Biochemist: The target is 6-carboxy-5,6,7,8-tetrahydropterin synthase from Planctomycetota: MRDFHIRIGGDGLGFHASHFIVWKNGACERLHGHGYRVSAEVHGPLDEDQCVFDFYVVRDALKKILADLDHRVLLPTKHPSVTVAERPGEVEVVHGDRRWVFPADDCLLLPIGNTTTELLAEYVGRRLRDALKSCGGTLPGLIRIEIGEGAGCSAVCELAE

The starting design is a 63-residue minibinder: MIEIKNRDDAVEFIFSQGYDPDDYDVISVEFSDDGSTVIIQLRRKDGSATITAIYSSDSYYRR

The two are predicted to dock like this:
Amino acid sequence: MRDFHIRIGGDGLGFHASHFIVWKNGACERLHGHGYRVSAEVHGPLDEDQCVFDFYVVRDALKKILADLDHRVLLPTKHPSVTVAERPGEVEVVHGDRRWVFPADDCLLLPIGNTTTELLAEYVGRRLRDALKSCGGTLPGLIRIEIGEGAGCSAVCELAE
Amino acid sequence: MIEIKNRDDAVEFIFSQGYDPDDYDVISVEFSDDGSTVIIQLRRKDGSATITAIYSSDSYYRR
Repeated sequence: MRDFHIRIGGDGLGFHASHFIVWKNGACERLHGHGYRVSAEVHGPLDEDQCVFDFYVVRDALKKILADLDHRVLLPTKHPSVTVAERPGEVEVVHGDRRWVFPADDCLLLPIGNTTTELLAEYVGRRLRDALKSCGGTLPGLIRIEIGEGAGCSAVCELAE
Repeated sequence: MIEIKNRDDAVEFIFSQGYDPDDYDVISVEFSDDGSTVIIQLRRKDGSATITAIYSSDSYYRR
């Protein structure tokens, strides 16, 4: 089976979000933000129209995923030392002596252990794969997500079929 | 916080950041020729994902 790919990237594919990292030793960053640049590859054989996937379907799916992340406070629900509690209209976050309370609409709760660029890339990749699987027709092959957050720092997640 | 000088440091760094060692393996650690960049490859144990993370020496202290 021949393996081809399409690549979606460039201007307008990204998001801005706020977060902080909590290391296992208990060190905790101050709340801060990044502009994230995102690109994606979708791999697979050619379909009956000689395409891997429709470019616009992939781009639109990716843009919807990134829009959910954009202008949010990203919060990890799987971190062992961070408590994220949803209450009416707000989210309370506790780590050690630190406490934050945010309007609920400002937050995105992510099922990941820390809001690292690496785990965000995996999260985006899994959401993209799920979105493309729900389109019907050919299932996507390998999906590759790259997220960059600044000079010299990036993460790539490659999801197998 | 964590200075990454070798593979053992990279393993400690990765698992301090929310990767569960029951779910992931570190499969490679590469340093750039000038030592300014470290590249760490992870693979999920079930084979579903490979992650390549690239860190500059200044940025892995501030995420």

Where do they meet?

Structural biologist: The binder's third strand pairs with the target strand running from S154 to E158. Nearby, a target helix presents acidic E118 and E122 and basic R126, while a target loop offers W23 to the binder's first helix and tail. All structures and binding effects here are computed estimates, untested by experiment.

Biochemist: What happens with the binder swaps Y55→F + Y61→F?

Structural biologist: Y55, on the third strand, hydrogen-bonds to and rests against target E118; Y61, in the tail, grazes target W23 and E29. Predicted affinity is about unchanged, so the start remains the running best. F55 loses the hydrogen bond and F61 keeps its faint contacts, suggesting neither hydroxyl contributes much.

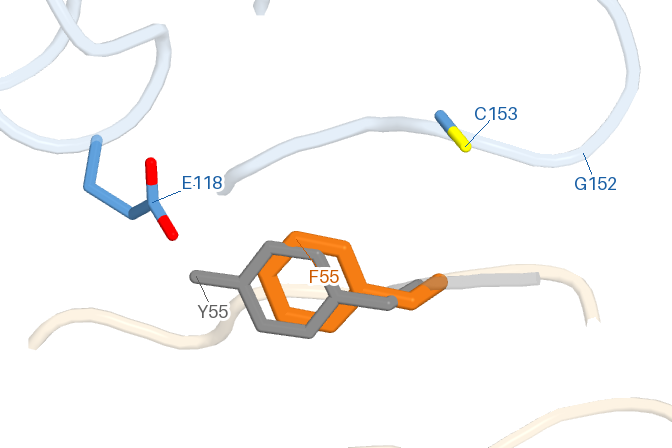
Y55→F beside target E118, G152 and C153, with the old side chain gray, the new one orange and target residues blue. The close-ups each come from a single predicted structure, whose polar contacts are dashed; the text goes by what most predictions agree on, which may be fewer bonds.

Biochemist: And I51→R + R63→S?

Structural biologist: Third-strand I51 lies against target E118, E122 and C157. Terminal R63 salt-bridges to target E118, touches I21, W23 and T116, and makes backbone hydrogen bonds. The candidate ranks lower and has no reliable pose. Losing either side chain's packing could be responsible.

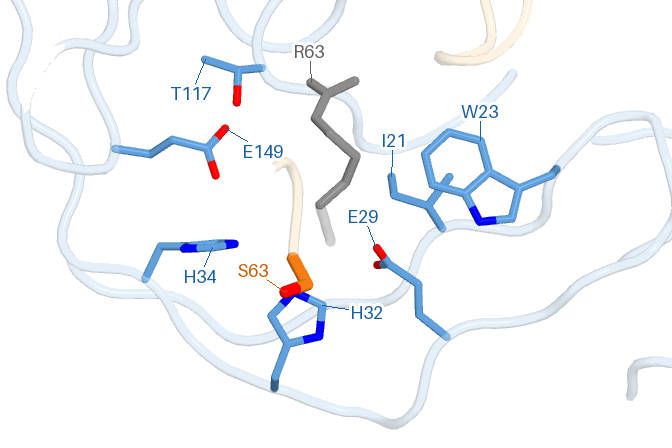
R63→S with target I21, W23, E29, H32 and H34.

Biochemist: What about R44→E + R62→S?

Structural biologist: Second-strand R44 forms a salt bridge with target E122, close to the like-charged R126; R62 only brushes target E29. The pair is expected to hurt. The new contacts are uncertain, but glutamate would plausibly repel E122.

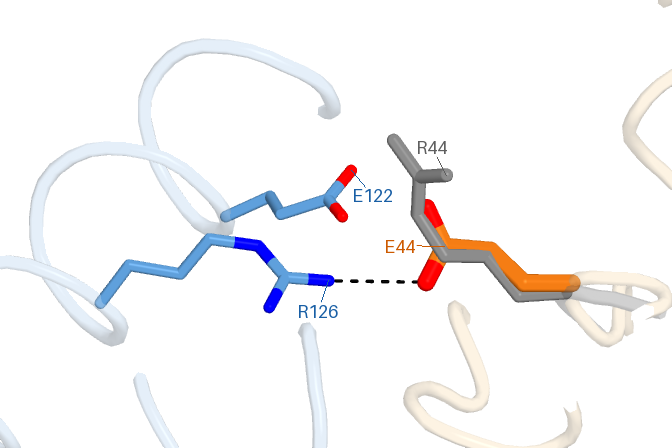
R44→E near target E122 and R126.

Biochemist: How does R44→Q + I51→V fare?

Structural biologist: Both original residues meet target E122, one through charge and one through packing. Predicted affinity falls. No dependable pose emerges, though neutral glutamine cannot form a salt bridge and valine may fill the space less well.

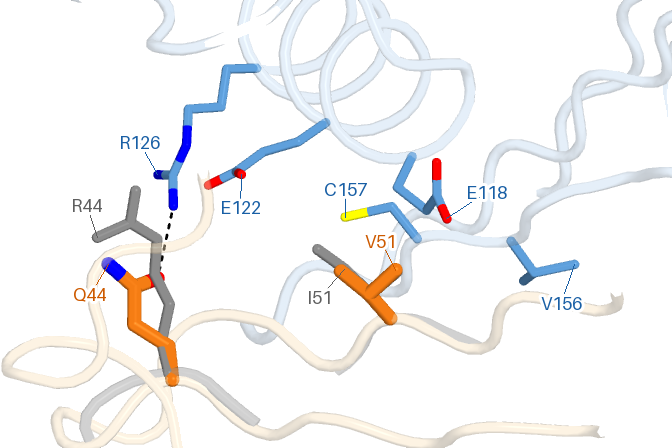
R44→Q + I51→V with target E118, E122, R126 and C157.

Biochemist: Q17→M + A49→Y?

Structural biologist: Q17, in the first helix, leans on target W23 and has a backbone hydrogen bond to N114. Third-strand A49 lightly contacts target E122, R126 and C157 through L159. This is computed to be unfavorable, with the placement unresolved. Tyrosine might be too bulky there, but its effect isn't isolated.

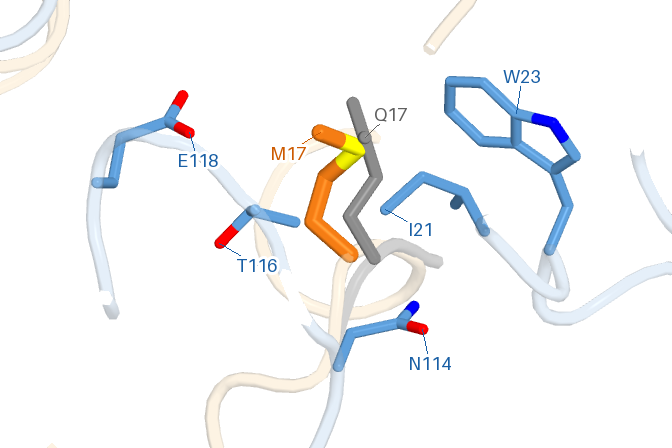
Q17→M among target I21, W23, N114 and T116.

Biochemist: What does S48→D + R63→M do?

Structural biologist: Loop residue S48 hydrogen-bonds to target R126 and pairs backbones with A160, while R63 bridges to target E118. The candidate ranks lower, without a trustworthy pose. Aspartate beside R126 sounds attractive, but it may fit poorly, or the lost arginine may outweigh it.

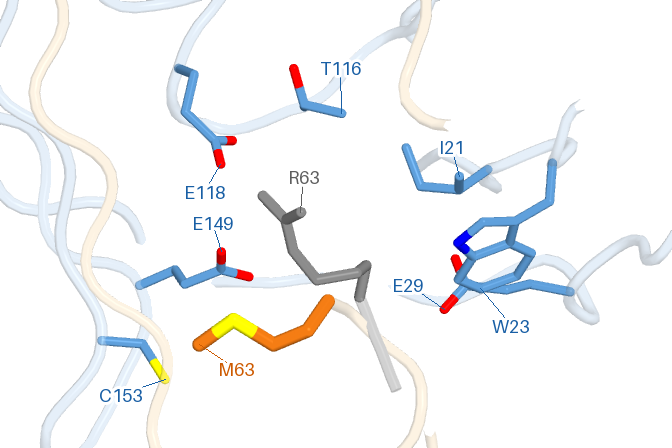
R63→M, overlaid on the earlier design's pose, with target I21, W23 and E118.

Biochemist: And T50→F + I51→Q?

Structural biologist: T50 pairs its backbone with target E158, next to I51's packing against the target helix. Predicted affinity is lower. The geometry is unclear, but both swaps remove beta-branched residues, which generally favor strands, so the pairing edge may suffer.

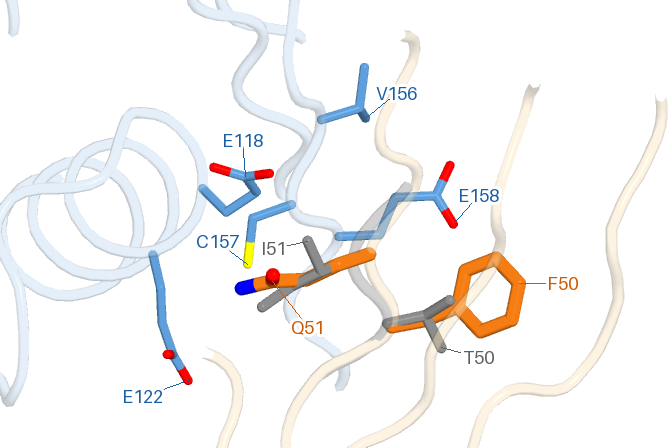
T50→F + I51→Q with target E118, E122, C157 and E158.

Biochemist: How about Y24→N + S48→F?

Structural biologist: First-strand Y24 hydrogen-bonds to target E122, as S48 does to target R126. These swaps are expected to hurt. Without a credible pose, I can only suggest that asparagine is too short, or that phenylalanine's lack of a hydroxyl matters.

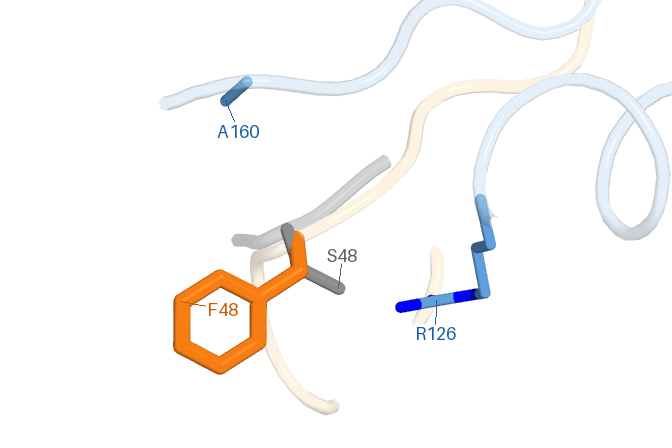
S48→F beside target R126 and A160.

Biochemist: What comes of A53→S + S59→A?

Structural biologist: Third-strand A53 sits against target E118, and S59 in the tail skims target C153. Predicted affinity rises, making this the running best. S53 keeps the packing and adds a hydrogen bond to E118, while A59 has no lasting contact. Binder Y19 gains hydrogen bonds to target T116 and E118, though binder Y24 loses its bond to E122. Giving the E118 carboxylate more donors is a likely benefit, but the swaps aren't separated.

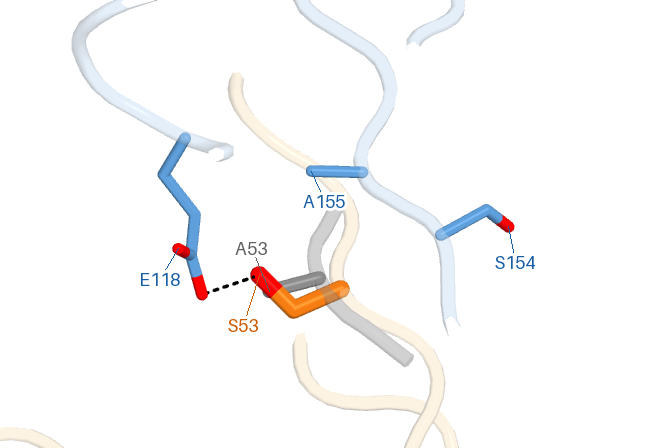
A53→S with target E118, S154 and A155.

Biochemist: From that design, Q17→I + I54→T?

Structural biologist: Q17 still contacts target W23 and N114, and third-strand I54 pairs backbones with target S154. The candidate ranks far lower and cannot be placed reliably. The contacts don't explain why, since threonine could keep that backbone bond.

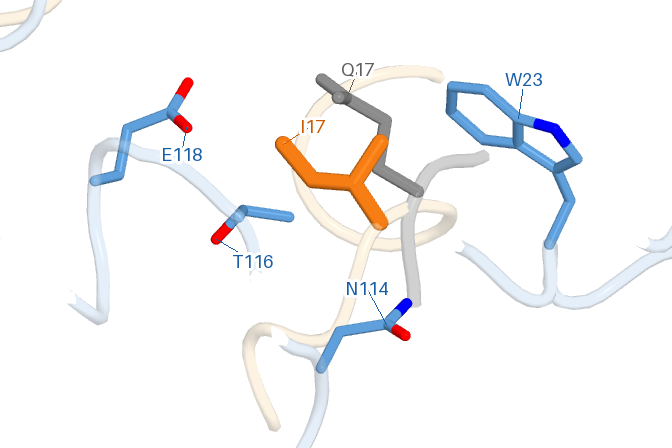
Q17→I near target W23, N114, T116 and E118.

Biochemist: And Y60→M + R63→A in the tail?

Structural biologist: Y60 has no persistent target contact, whereas R63 reaches target I21, W23 and E118. The combination is computed to be unfavorable. Its pose is uncertain; trimming away arginine's charge and packing is one possible cause.

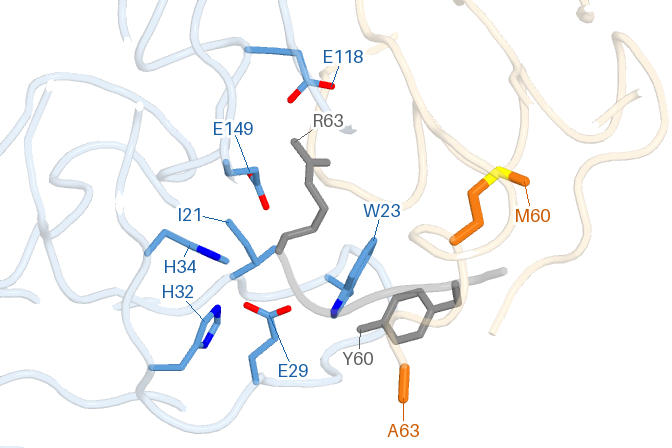
Y60→M + R63→A, overlaid on the earlier design's pose, with target I21, W23, E29 and E118.

Biochemist: What about F13→L + S48→H?

Structural biologist: F13, in the first helix, makes no steady contact with the target, and S48 bonds to target R126 and A160. Predicted affinity falls sharply, with no convincing pose. Histidine may not suit the loop, or leucine may disturb the binder's own packing.

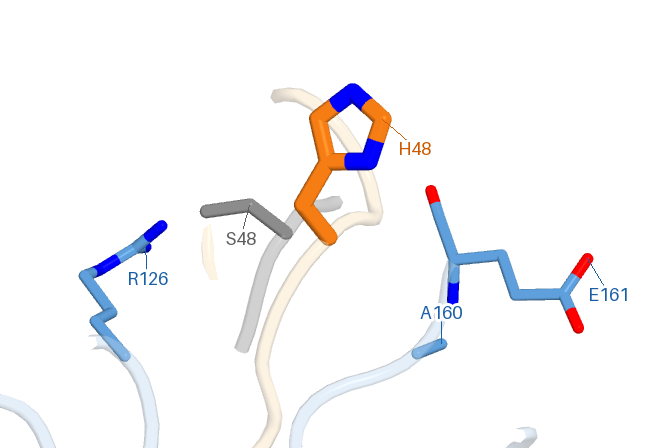
S48→H with target R126, A160 and E161.

Biochemist: How does Q17→I + Y55→R do?

Structural biologist: Q17 lies against target W23, and Y55 hydrogen-bonds to target E118. Predicted affinity is far higher, and both swaps join the running best. I17 keeps the contacts with target W23 and N114 and adds packing against T116, while R55 forms a salt bridge with E118. Binder Y24 regains target E122 and binder Y61 settles against W23, though binder Y19 loses its new bonds.

A hydrophobic group beside tryptophan and a positive charge beside glutamate both make chemical sense. Yet the same isoleucine ranks far lower when paired with I54→T, so it can't take the credit alone.

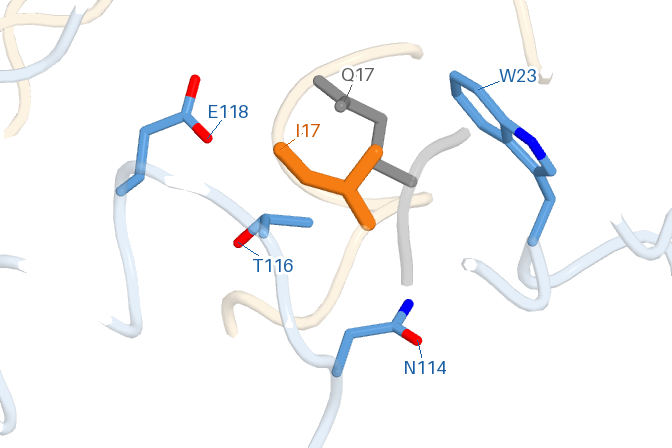
Q17→I beside target W23, N114, T116 and E118.

Biochemist: Then S53→N + R55→K?

Structural biologist: Both current residues engage target E118, by hydrogen bond and salt bridge respectively. This is expected to hurt badly, and the pose is unresolved. Lysine keeps the charge and asparagine can still donate a hydrogen bond, so shape and reach probably matter at one or both positions.

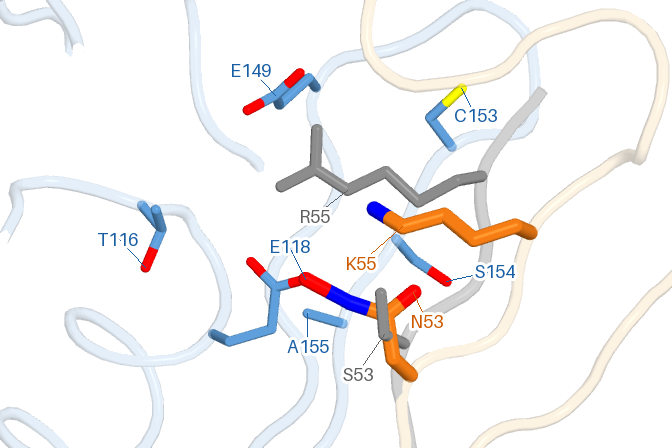
S53→N + R55→K with target T116, E118, E149 and C153.

Biochemist: And R55→V + Y61→S?

Structural biologist: R55 pairs with target E118, while Y61 now rests on target W23, A27, C28 and E29. The candidate ranks much lower. V55 merely grazes target E118 and C153, and S61 has no stable contact. Gains at binder S48 and R63 apparently cannot offset the lost salt bridge and aromatic packing.

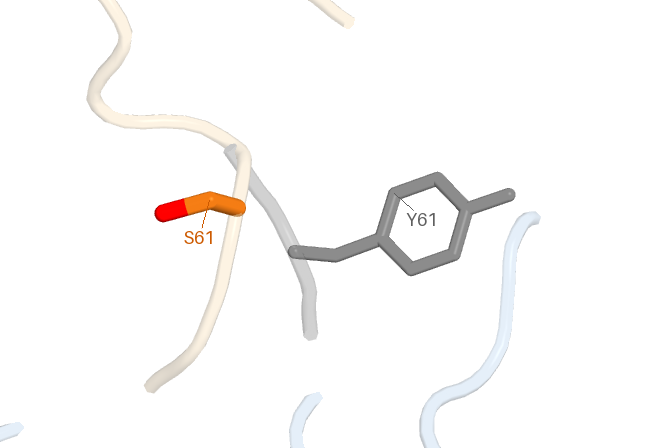
Y61→S, with the old binder overlaid on the new pose and no target residue near enough to draw.

Biochemist: What happens with Y19→P + S56→T?

Structural biologist: Loop residue Y19 lies against target E118 and L119; third-strand S56 just brushes target C153. The pair is computed to be favorable and becomes the running best. P19 only skims L119, but T56 hydrogen-bonds to the backbone of target A151 and packs against G152. Binder I2, I14 and S48 gain contacts with target W23, E118 and R126 respectively, while Y61 loses its packing on W23. Threonine may secure the strand's end, and proline may reshape the loop.

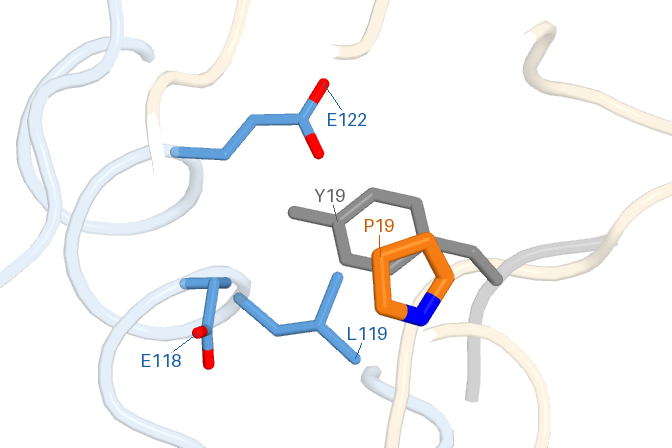
Y19→P near target E118, L119 and E122.

Biochemist: How about D23→E + I54→T?

Structural biologist: Binder D23 sits in a loop without regular target contact, and I54 pairs with target S154. The candidate ranks about level, so neither swap is kept. E23 stays unengaged and T54 preserves the backbone bond. Threonine therefore seems tolerable here, and the earlier drop probably depends on the surrounding sequence.

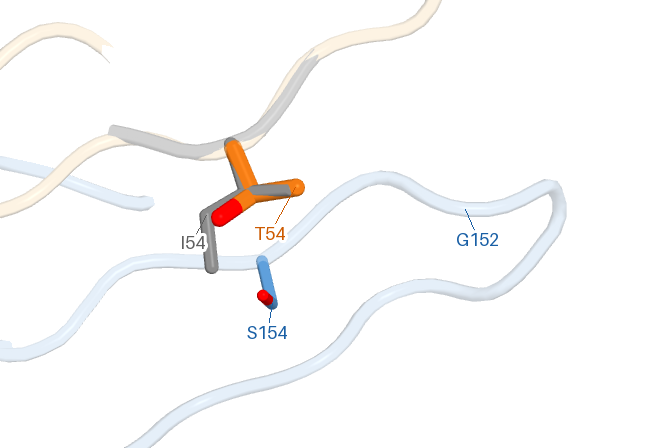
I54→T with target G152 and S154.

Biochemist: And Y60→A + R62→H?

Structural biologist: In the tail, Y60 grazes target W23 and R62 has no consistent contact. Predicted affinity holds about steady, leaving the running best in place. A60 still grazes W23 and H62 packs against it, but binder I2 loses W23 and T56 loses its bond to target A151. The gain and losses may cancel.

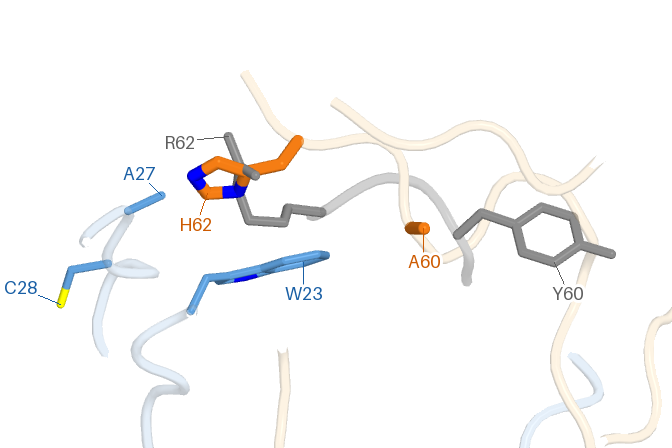
Y60→A + R62→H, with the old binder overlaid on the new pose, beside target W23, A27 and C28.

Biochemist: Which design comes out best overall?

Structural biologist: The one carrying Q17→I + Y19→P + A53→S + Y55→R + S56→T + S59→A. It ranks far higher than the start, and its interface is predicted with confidence: MIEIKNRDDAVEFIFSIGPDPDDYDVISVEFSDDGSTVIIQLRRKDGSATITSIRTSDAYYRR

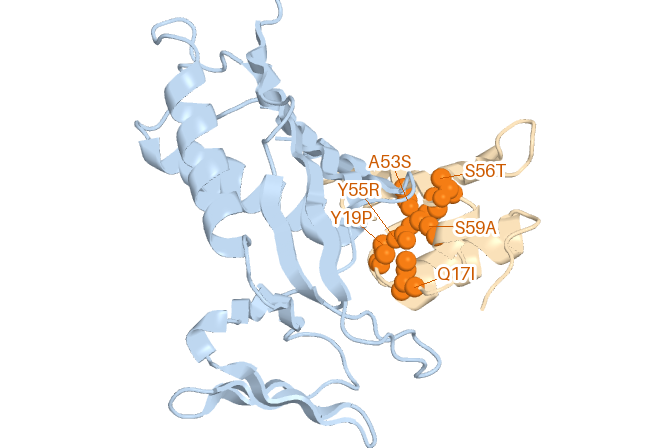
The whole final complex, with the target pale blue, the binder pale orange and side chains that differ from the start as orange spheres.

Biochemist: So what does this target want from a binder?

Structural biologist: The predictions favor a strand whose backbone, at binder T50, T52 and I54, pairs with target E158, V156 and S154, with T56 reaching on to target A151. Around target E118 they favor hydrophobic isoleucine at binder position 51, a small hydroxyl at 53 and arginine at 55. Binder Y24 and R44 supply a donor and a positive charge for target E122, and small, polar S48 meets target R126. Nonpolar binder I2, F13 and I17 cover target W23.

Candidates rank lower when they remove the charge at binder position 44, replace S48, shrink I51 or make it polar, or exchange R55 for lysine or valine. Replacing R63 also calls for caution, although it isn't among the final design's main contacts. Because every swap comes with a partner, these are predicted preferences for combinations, and no single residue's contribution is established.